The target is cob(I)yrinic acid a,c-diamide adenosyltransferase, an enzyme of coenzyme B12 biosynthesis. The site addressed here spans loops and helices, with a patch of tryptophans and aliphatic side chains bordered by charged residues. An 89-residue helical minibinder lies across it. Each outcome below is a predicted shift in binding, and each structure a computed model; neither comes from measurement.

Target sequence: MSEAERSETAAERAPREERLRRRSRRERPMLIVNTGKGKGKSTAAFGVMLRGWARGYRIGVYQFVKSGKWNVGEQRAAEALGNIDWFKMGDGWTWTVRDLEVSEDLAREGWEEVKRRISDETYDMVILDEFTYPMKWGWVDTEEVVGFLRNRPGFQHVIVTGRDAPERLVEAADLVSEVRKVKHPMDEGFKGQKGIEW

Starting binder sequence: GEGDVLSEAEERLLEILKKEAREDYKEFKRELKEGGIDDEDEVMIYKHFWMHEQLKKAWRLHAELIGPSPSYELFLERFVEFLRELVKQ

Backbone model:
Amino acid sequence: MSEAERSETAAERAPREERLRRRSRRERPMLIVNTGKGKGKSTAAFGVMLRGWARGYRIGVYQFVKSGKWNVGEQRAAEALGNIDWFKMGDGWTWTVRDLEVSEDLAREGWEEVKRRISDETYDMVILDEFTYPMKWGWVDTEEVVGFLRNRPGFQHVIVTGRDAPERLVEAADLVSEVRKVKHPMDEGFKGQKGIEW
Amino acid sequence: GEGDVLSEAEERLLEILKKEAREDYKEFKRELKEGGIDDEDEVMIYKHFWMHEQLKKAWRLHAELIGPSPSYELFLERFVEFLRELVKQ
């Protein structure tokens, strides 16, 4: 395939993808989506977190919609490692009137904070854990998320996790992994196990 | 105080909401099963959203059918308490 001779971009700034291609053919800020019906979506993202940490990345983790357990093992590990900021958009499953009333607002406020940190290039890697649910439920606008993430400044990796990722987000992502359920202990009546699921 | 007891209108609405929530919860559980949502953490996430939607319905109907009330918070607390018991099933 012939490559046309490219004169310098004369009049316009190139689209973000084109600019990155010209500046570094080997380096790209990644938008990663871990989705699907199977277990492991968040765990895989946290595995990538460890890899980034080992490279000296400054990392921000934003957990949306309350995770099911009070003591997330990965948060405790991240605190011990250092250089990882961990933010939860709620504490546990109290299901009081107040807890239910603030859930949507917490998701929106969390997204506003994420936008500020990405705009300021605070982190080299940002993990938006369980973030597909606020978009699915209409608490955060999917088109706004996609547009913002595609146009984020600098060199910031972003990982989004959760079931049923919106099609628009999947289309915008550089890497999408779908975790499928093949066999699950609950199908045979077993409950979750400490150290495995929390 | 005035907010310590539900009005008759609030009691009637609360009973309607409870009855409808029981039926909706049966459908919700069926939908979870059909969707393959059986991981404990995901079930809890979906239960939280379901309860939030039930509460939003309660807000809307109270505003539409009753309006400002000194017992509004008690009304919401009674309904959420019912929902918490229901989702244990």
């Amino acid at each position: 395939m012939s490559e046309a001779e490219r004169s310098e971009t004369a009049a316009e700034r190139a689209p973000r993808e084109e600019r990155l291609r010209r500046r570094s053919r080997r380096e790209r800020p990644m938008l990663i989506v871990n989705t699907g019906k199977g277990k492991g979506k968040s765990t895989a993202a946290f595995g990538v977190m460890l890899r980034g940490w080992a490279r000296g990345y400054r990392i921000g983790v934003y957990q949306f919609v309350k995770s099911g357990k009070w003591n997330v093992g990965e948060q405790r590990a991240a605190e011990a490692l250092g250089n990882i900021d961990w933010f939860k958009m709620g504490d546990g499953w109290t299901w009081t009137v107040r807890d239910l009333e603030v859930s949507e607002d917490l998701a929106r406020e969390g997204w506003e904070e994420v936008k500020r940190r990405i705009s300021d290039e605070t982190y080299d890697m940002v993990i938006l854990d369980e973030f597909t649910y606020p978009m699915k439920w209409g608490w955060v606008d999917t088109e706004e998320v996609v547009g913002f993430l595609r146009n984020r400044p600098g060199f910031q990796h972003v990982i989004v996790t959760g079931r049923d990722a919106p099609e628009r987000l999947v289309e915008a992502a550089d890497l999408v992994s779908e975790v499928r359920k093949v066999k699950h202990p609950m199908d045979e009546g077993f409950k979750g196990q400490k150290g495995i699921e929390w | 105080g005035e907010g310590d007891v539900l009005s008759e209108a609030e009691e009637r609405l609360l009973e309607i909401l409870k009855k409808e929530a029981r039926e909706d919860y049966k459908e919700f559980k069926r939908e979870l099963k059909e969707g393959g949502i059986d991981d404990e953490d995901e079930v809890m996430i979906y239960k939280h959203f379901w309860m939030h939607e039930q509460l939003k319905k309660a807000w809307r109907l109270h505003a539409e059918l009753i309006g400002p009330s000194p017992s509004y918070e008690l009304f919401l607390e009674r309904f959420v308490e019912f929902l918490r018991e229901l989702v244990k099933q």

## Variant 1: positions 35 and 42

Changing the binder's Gly35 to Trp and Glu42 to Leu sends computed binding far below that of the starting design. Gly35, in helix 1, makes a backbone hydrogen bond to target Arg163, while Glu42, in helix 2, forms salt bridges with target Lys41 and Arg163. The variant cannot be placed reliably on the target. Leucine's inability to pair with those charges is a plausible cause, but the bulky tryptophan may also contribute.

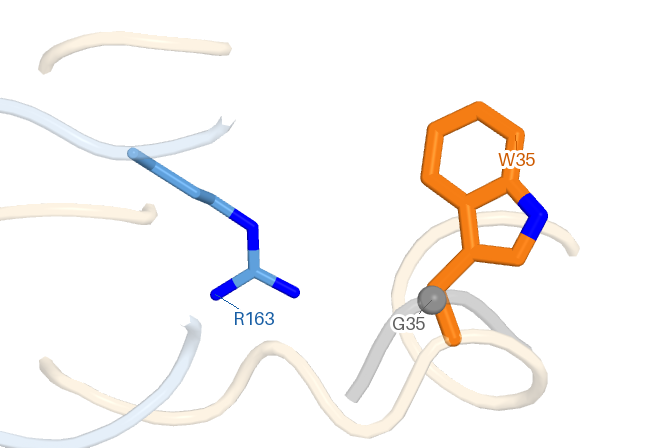
Gly35 to Trp near target Arg163, with the variant laid onto the earlier pose; the old residue is gray, the new one orange and the target blue. These views use one predicted model apiece and draw its polar contacts as dashes; some don't hold up in repeat predictions, and the text doesn't count them.

## Variant 2: position 51

With Met51 changed to Asp, the binder ranks far lower than the start. This helix 2 methionine rests against target Trp95 and Leu100. No dependable complex emerges with aspartate, probably because a short, charged side chain gives up water without finding a partner on this nonpolar surface.

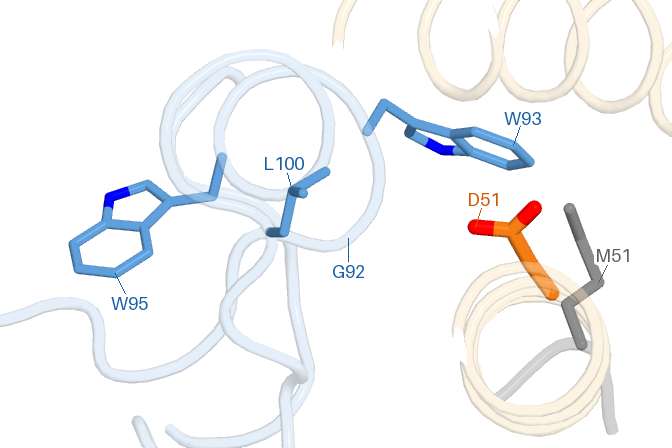
Met51 to Asp, beside target Trp93, Trp95 and Leu100.

## Variant 3: position 46

The predicted effect of Tyr46 to Arg on the starting design is strongly negative. The tyrosine, in helix 2, lies against target Tyr133 and hydrogen-bonds to Lys136 and Asp164. The variant's placement is uncertain, but arginine would bring positive charge near target Lys136 and Arg163, so repulsion is a reasonable inference.

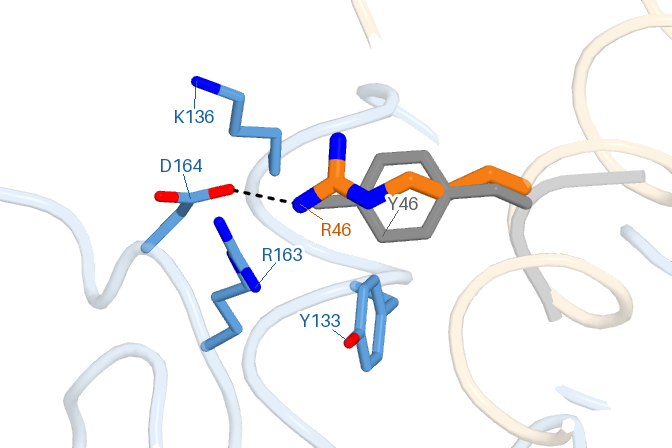
Tyr46 to Arg, among target Tyr133, Lys136, Arg163 and Asp164.

## Variant 4: position 80

Val80 to Asn underperforms the start in silico by a wide margin. From helix 3, the valine nestles among target Thr96, Val97 and Leu100. Asparagine is similar in size but yields no trustworthy binding geometry, which suggests that this spot needs a nonpolar side chain.

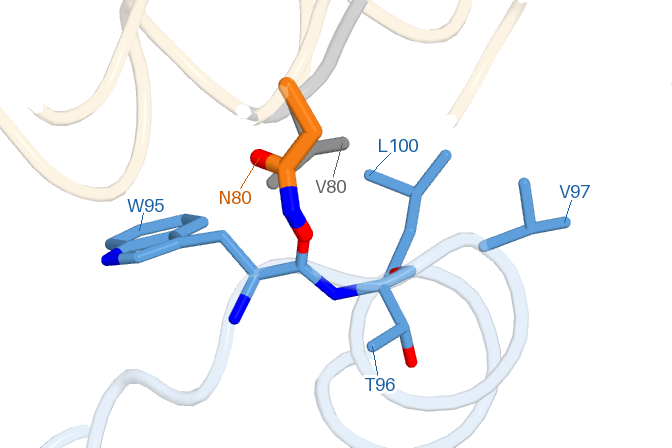
Val80 to Asn, facing target Thr96, Val97 and Leu100.

## Variant 5: positions 39 and 76

A variant combining Asp39 to Arg with Leu76 to Gly is expected to be a much weaker binder than the start. Asp39, in a binder loop, forms a salt bridge with target Lys39 and a hydrogen bond with His184, although it sits near the like-charged Glu197. Binder Leu76 touches target Val97. The new contacts cannot be assigned with confidence, and either the charge reversal or a flexible glycine in helix 3 could be responsible.

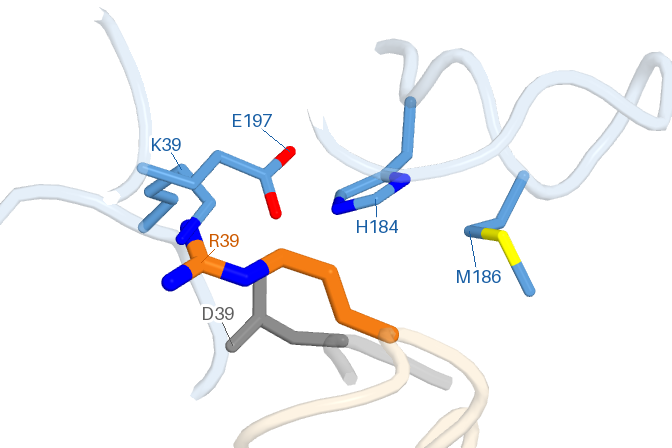
Asp39 to Arg, superimposed on the earlier pose, near target Lys39, His184 and Glu197.

## Variant 6: positions 46 and 84

Tyr46 to Gln together with Arg84 to Pro ranks far below the start, which remains the best design so far. The edits remove the ring that meets target Tyr133 and an arginine that lies along target Trp95 and hydrogen-bonds to its backbone. No reliable arrangement is found. Proline may also distort helix 3, but the two effects cannot be separated.

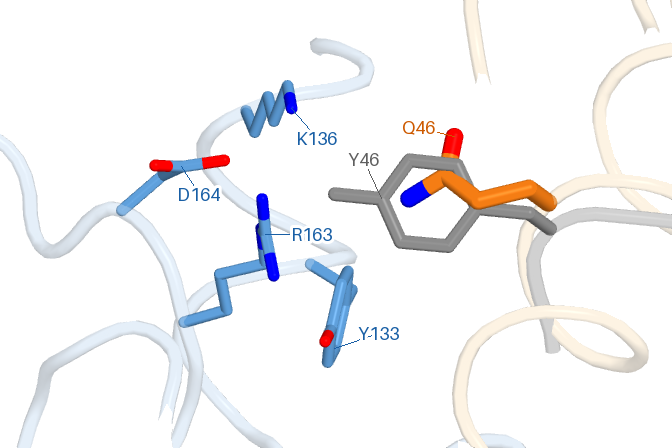
Tyr46 to Gln, with target Tyr133, Lys136 and Asp164.

## Variant 7: position 41

Computed binding goes up when Asp41 is changed to Asn. The aspartate, early in helix 2, only grazes target Glu197. Asparagine settles against target Trp70 and hydrogen-bonds to Glu130, and binder Glu40 also gains contact with Trp70. A neutral amide that can donate hydrogen bonds probably suits these acidic neighbours better than a carboxylate. This becomes the best design so far, and Asn41 is carried forward.

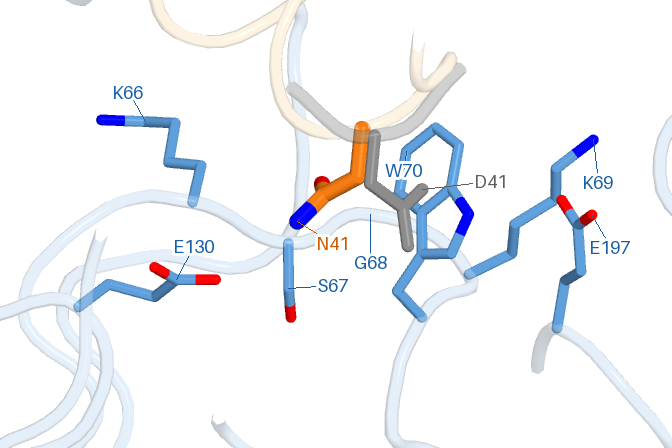
Asp41 to Asn, near target Trp70, Glu130 and Glu197.

## Variant 8: position 52

His52 to Met ranks about level with the best design so far. In that design, this helix 2 histidine touches target Trp139. Methionine also reaches target Leu100 and Ser103, and binder Lys56 gains a salt bridge to target Glu104. The added contacts bring no clear predicted benefit, and the variant is set aside.

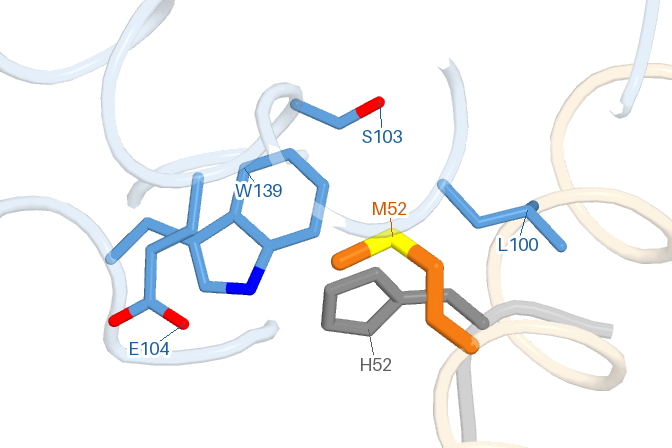
His52 to Met, among target Leu100, Ser103, Glu104 and Trp139.

## Variant 9: positions 35 and 41

Pairing Gly35 to Asn with Asn41 to Trp leaves computed binding essentially unchanged. Asn35 preserves the backbone hydrogen bond to target Arg163. Trp41 retains the contact with target Trp70 and the hydrogen bond to Glu130, while extending to Val65 and Ser67. Its indole NH can apparently stand in for the amide as a donor. Neither edit is kept.

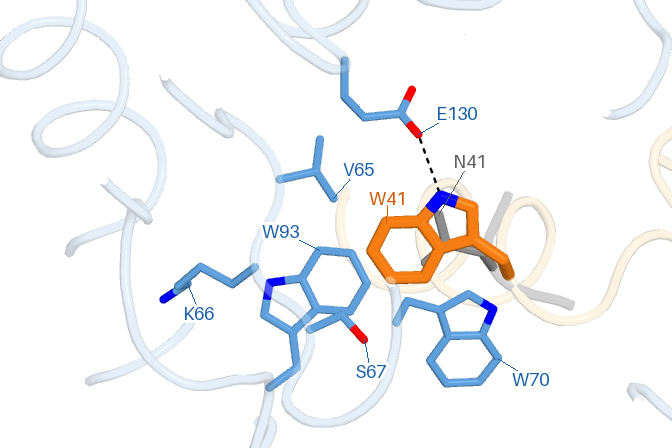
Asn41 to Trp, beside target Val65, Ser67, Trp70 and Glu130.

## Variant 10: position 52

The predicted effect of His52 to Leu is neutral, so the edit is not adopted. Leucine keeps the contact with target Trp139 and adds Leu100, but binder Ile45 and His48 lose their packing against target Trp93 and Ser103, respectively. The gains and losses may cancel.

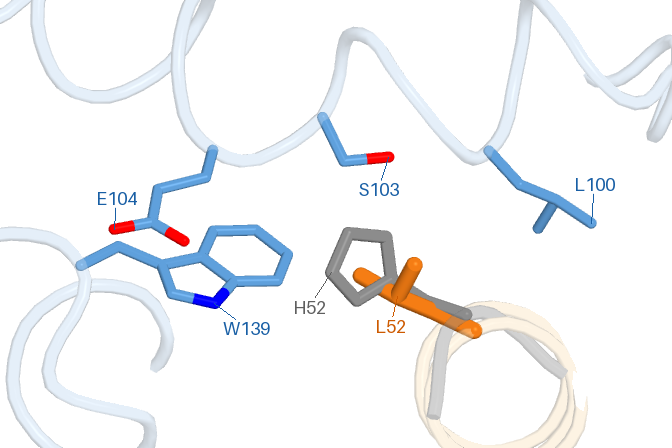
His52 to Leu, with target Leu100, Ser103 and Trp139.

## Variant 11: position 37

Ile37 to Arg underperforms the best design so far in silico. The isoleucine, in the loop before helix 2, leans on target Arg163, whereas arginine finds no lasting partner. A nonpolar group can lie along an arginine side chain, while a second positive charge is probably pushed away.

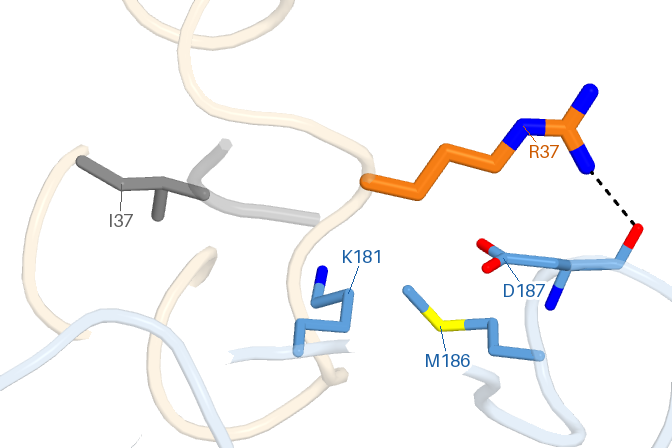
Ile37 to Arg, with the old binder laid onto the new pose, and target Lys181, Met186 and Asp187.

## Variant 12: positions 37 and 46

With Ile37 to Val and Tyr46 to Glu, the ranking hardly moves, and neither edit is retained. Valine still touches target Arg163. Glutamate trades the tyrosine's ring contacts and hydrogen bonds for a salt bridge to target Lys136, while sitting near the like-charged Asp164. Position 46 thus appears able to do without a ring, at least alongside Val37, when its charge complements the lysine.

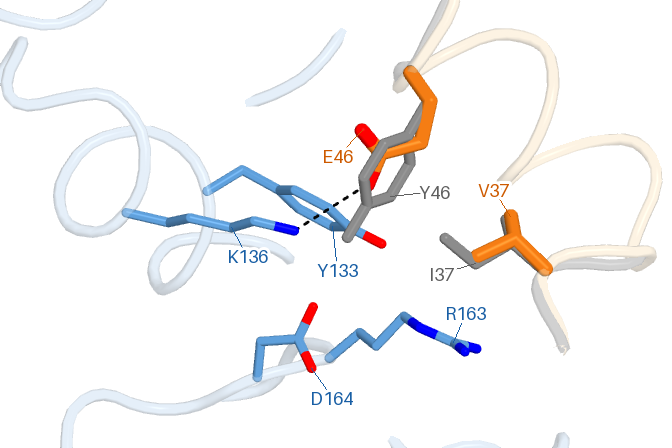
Tyr46 to Glu and Ile37 to Val, near target Tyr133, Lys136, Arg163 and Asp164.

## Variant 13: positions 35 and 52

Gly35 to Glu combined with His52 to Met outperforms the best design so far in silico. Glu35 keeps the backbone hydrogen bond to target Arg163, despite lying near Asp164. Met52 again adds target Leu100 and Ser103 to the Trp139 contact, and binder Lys56 again pairs with target Glu104. Since methionine alone is neutral, the gain seems to require Glu35, by itself or in combination, though its contacts do not show why. Both edits are carried forward.

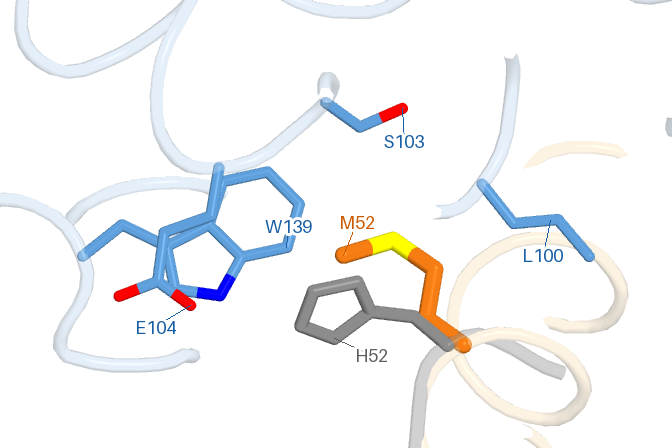
His52 to Met, facing target Leu100, Ser103, Glu104 and Trp139.

## Variant 14: position 48

His48 to Arg drives computed binding sharply down. The helix 2 histidine fits among target Trp93, Trp95, Asp99 and Leu100, hydrogen-bonding to Trp95 and Ser103. Arginine keeps much of this and gains a salt bridge and a backbone hydrogen bond with Asp99. However, the hydrogen bond to Trp95 disappears, and binder Val80 loses touch with target Thr96. The compact ring probably offers a fit that charge pairing cannot replace.

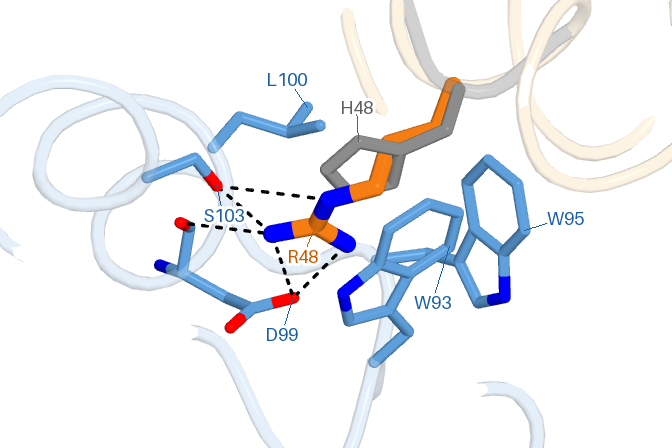
His48 to Arg, among target Trp93, Trp95, Asp99 and Ser103.

## Variant 15: positions 41 and 46

Asn41 to Val with Tyr46 to Trp ranks far lower than the best design so far. Valine still touches target Trp70 but cannot hydrogen-bond to Glu130. Tryptophan merely rests against target Lys136, losing the hydrogen bond to it and the contact with Tyr133. Lost polar pairing at either position could explain the drop.

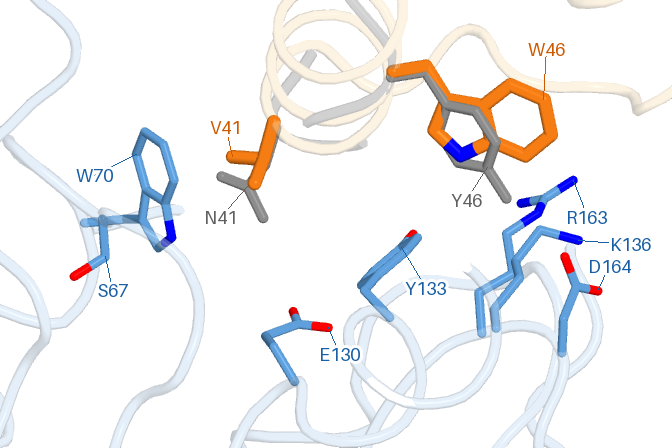
Tyr46 to Trp and Asn41 to Val, with target Trp70, Glu130, Tyr133 and Lys136.

## Variant 16: position 49

The variant with Phe49 changed to His is expected to be a stronger binder than the best design so far, and the edit is kept. Both rings project from helix 2 onto target Trp137 and Trp139. A smaller, more polar ring may suit this spot, but the unchanged contacts leave the gain unexplained.

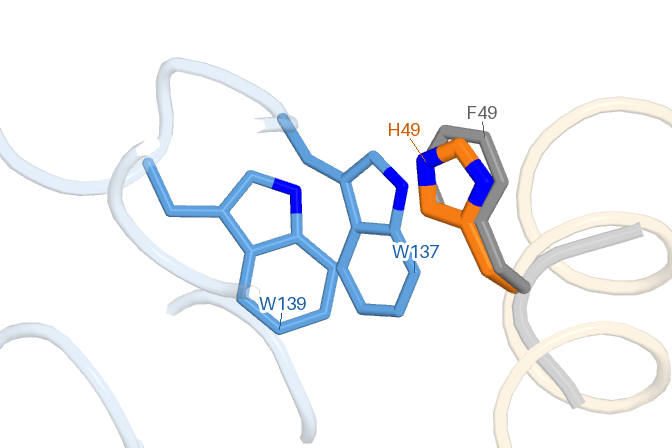
Phe49 to His, beside target Trp137 and Trp139.

## What the predictions favor

The overall best design is variant 16, which ranks far higher than the start. It carries Gly35 to Glu, Asp41 to Asn, Phe49 to His and His52 to Met.

Final binder sequence: GEGDVLSEAEERLLEILKKEAREDYKEFKRELKEEGIDDENEVMIYKHHWMMEQLKKAWRLHAELIGPSPSYELFLERFVEFLRELVKQ

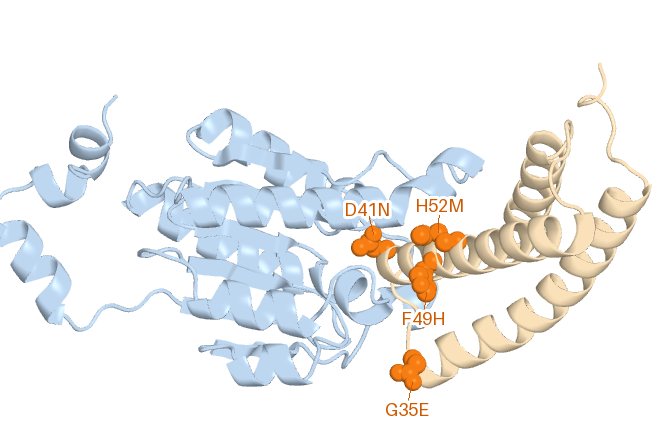
The final complex, with the target pale blue, the binder pale orange and the side chains that differ from the start as orange spheres.

The predictions favor a binder whose helices 2 and 3 cover the target's surface around Trp93, Trp95, Val97 and Leu100, using histidine at position 48 and nonpolar side chains at 51 and 80. Nearby, histidine is preferred to phenylalanine at 49, while 52 tolerates histidine, leucine or methionine, with Met52 ranking best alongside Glu35.

On the polar side, the models favor a neutral hydrogen-bond donor at binder position 41 for target Glu130, an aliphatic residue at 37 for Arg163, and a partner for Lys136 at 46, such as tyrosine or glutamate. Paired edits suggest, less firmly, keeping binder Asp39, Glu42, Leu76 and Arg84. The choices to avoid are arginine at 37, 46 or 48, and short polar or charged side chains at 51 and 80.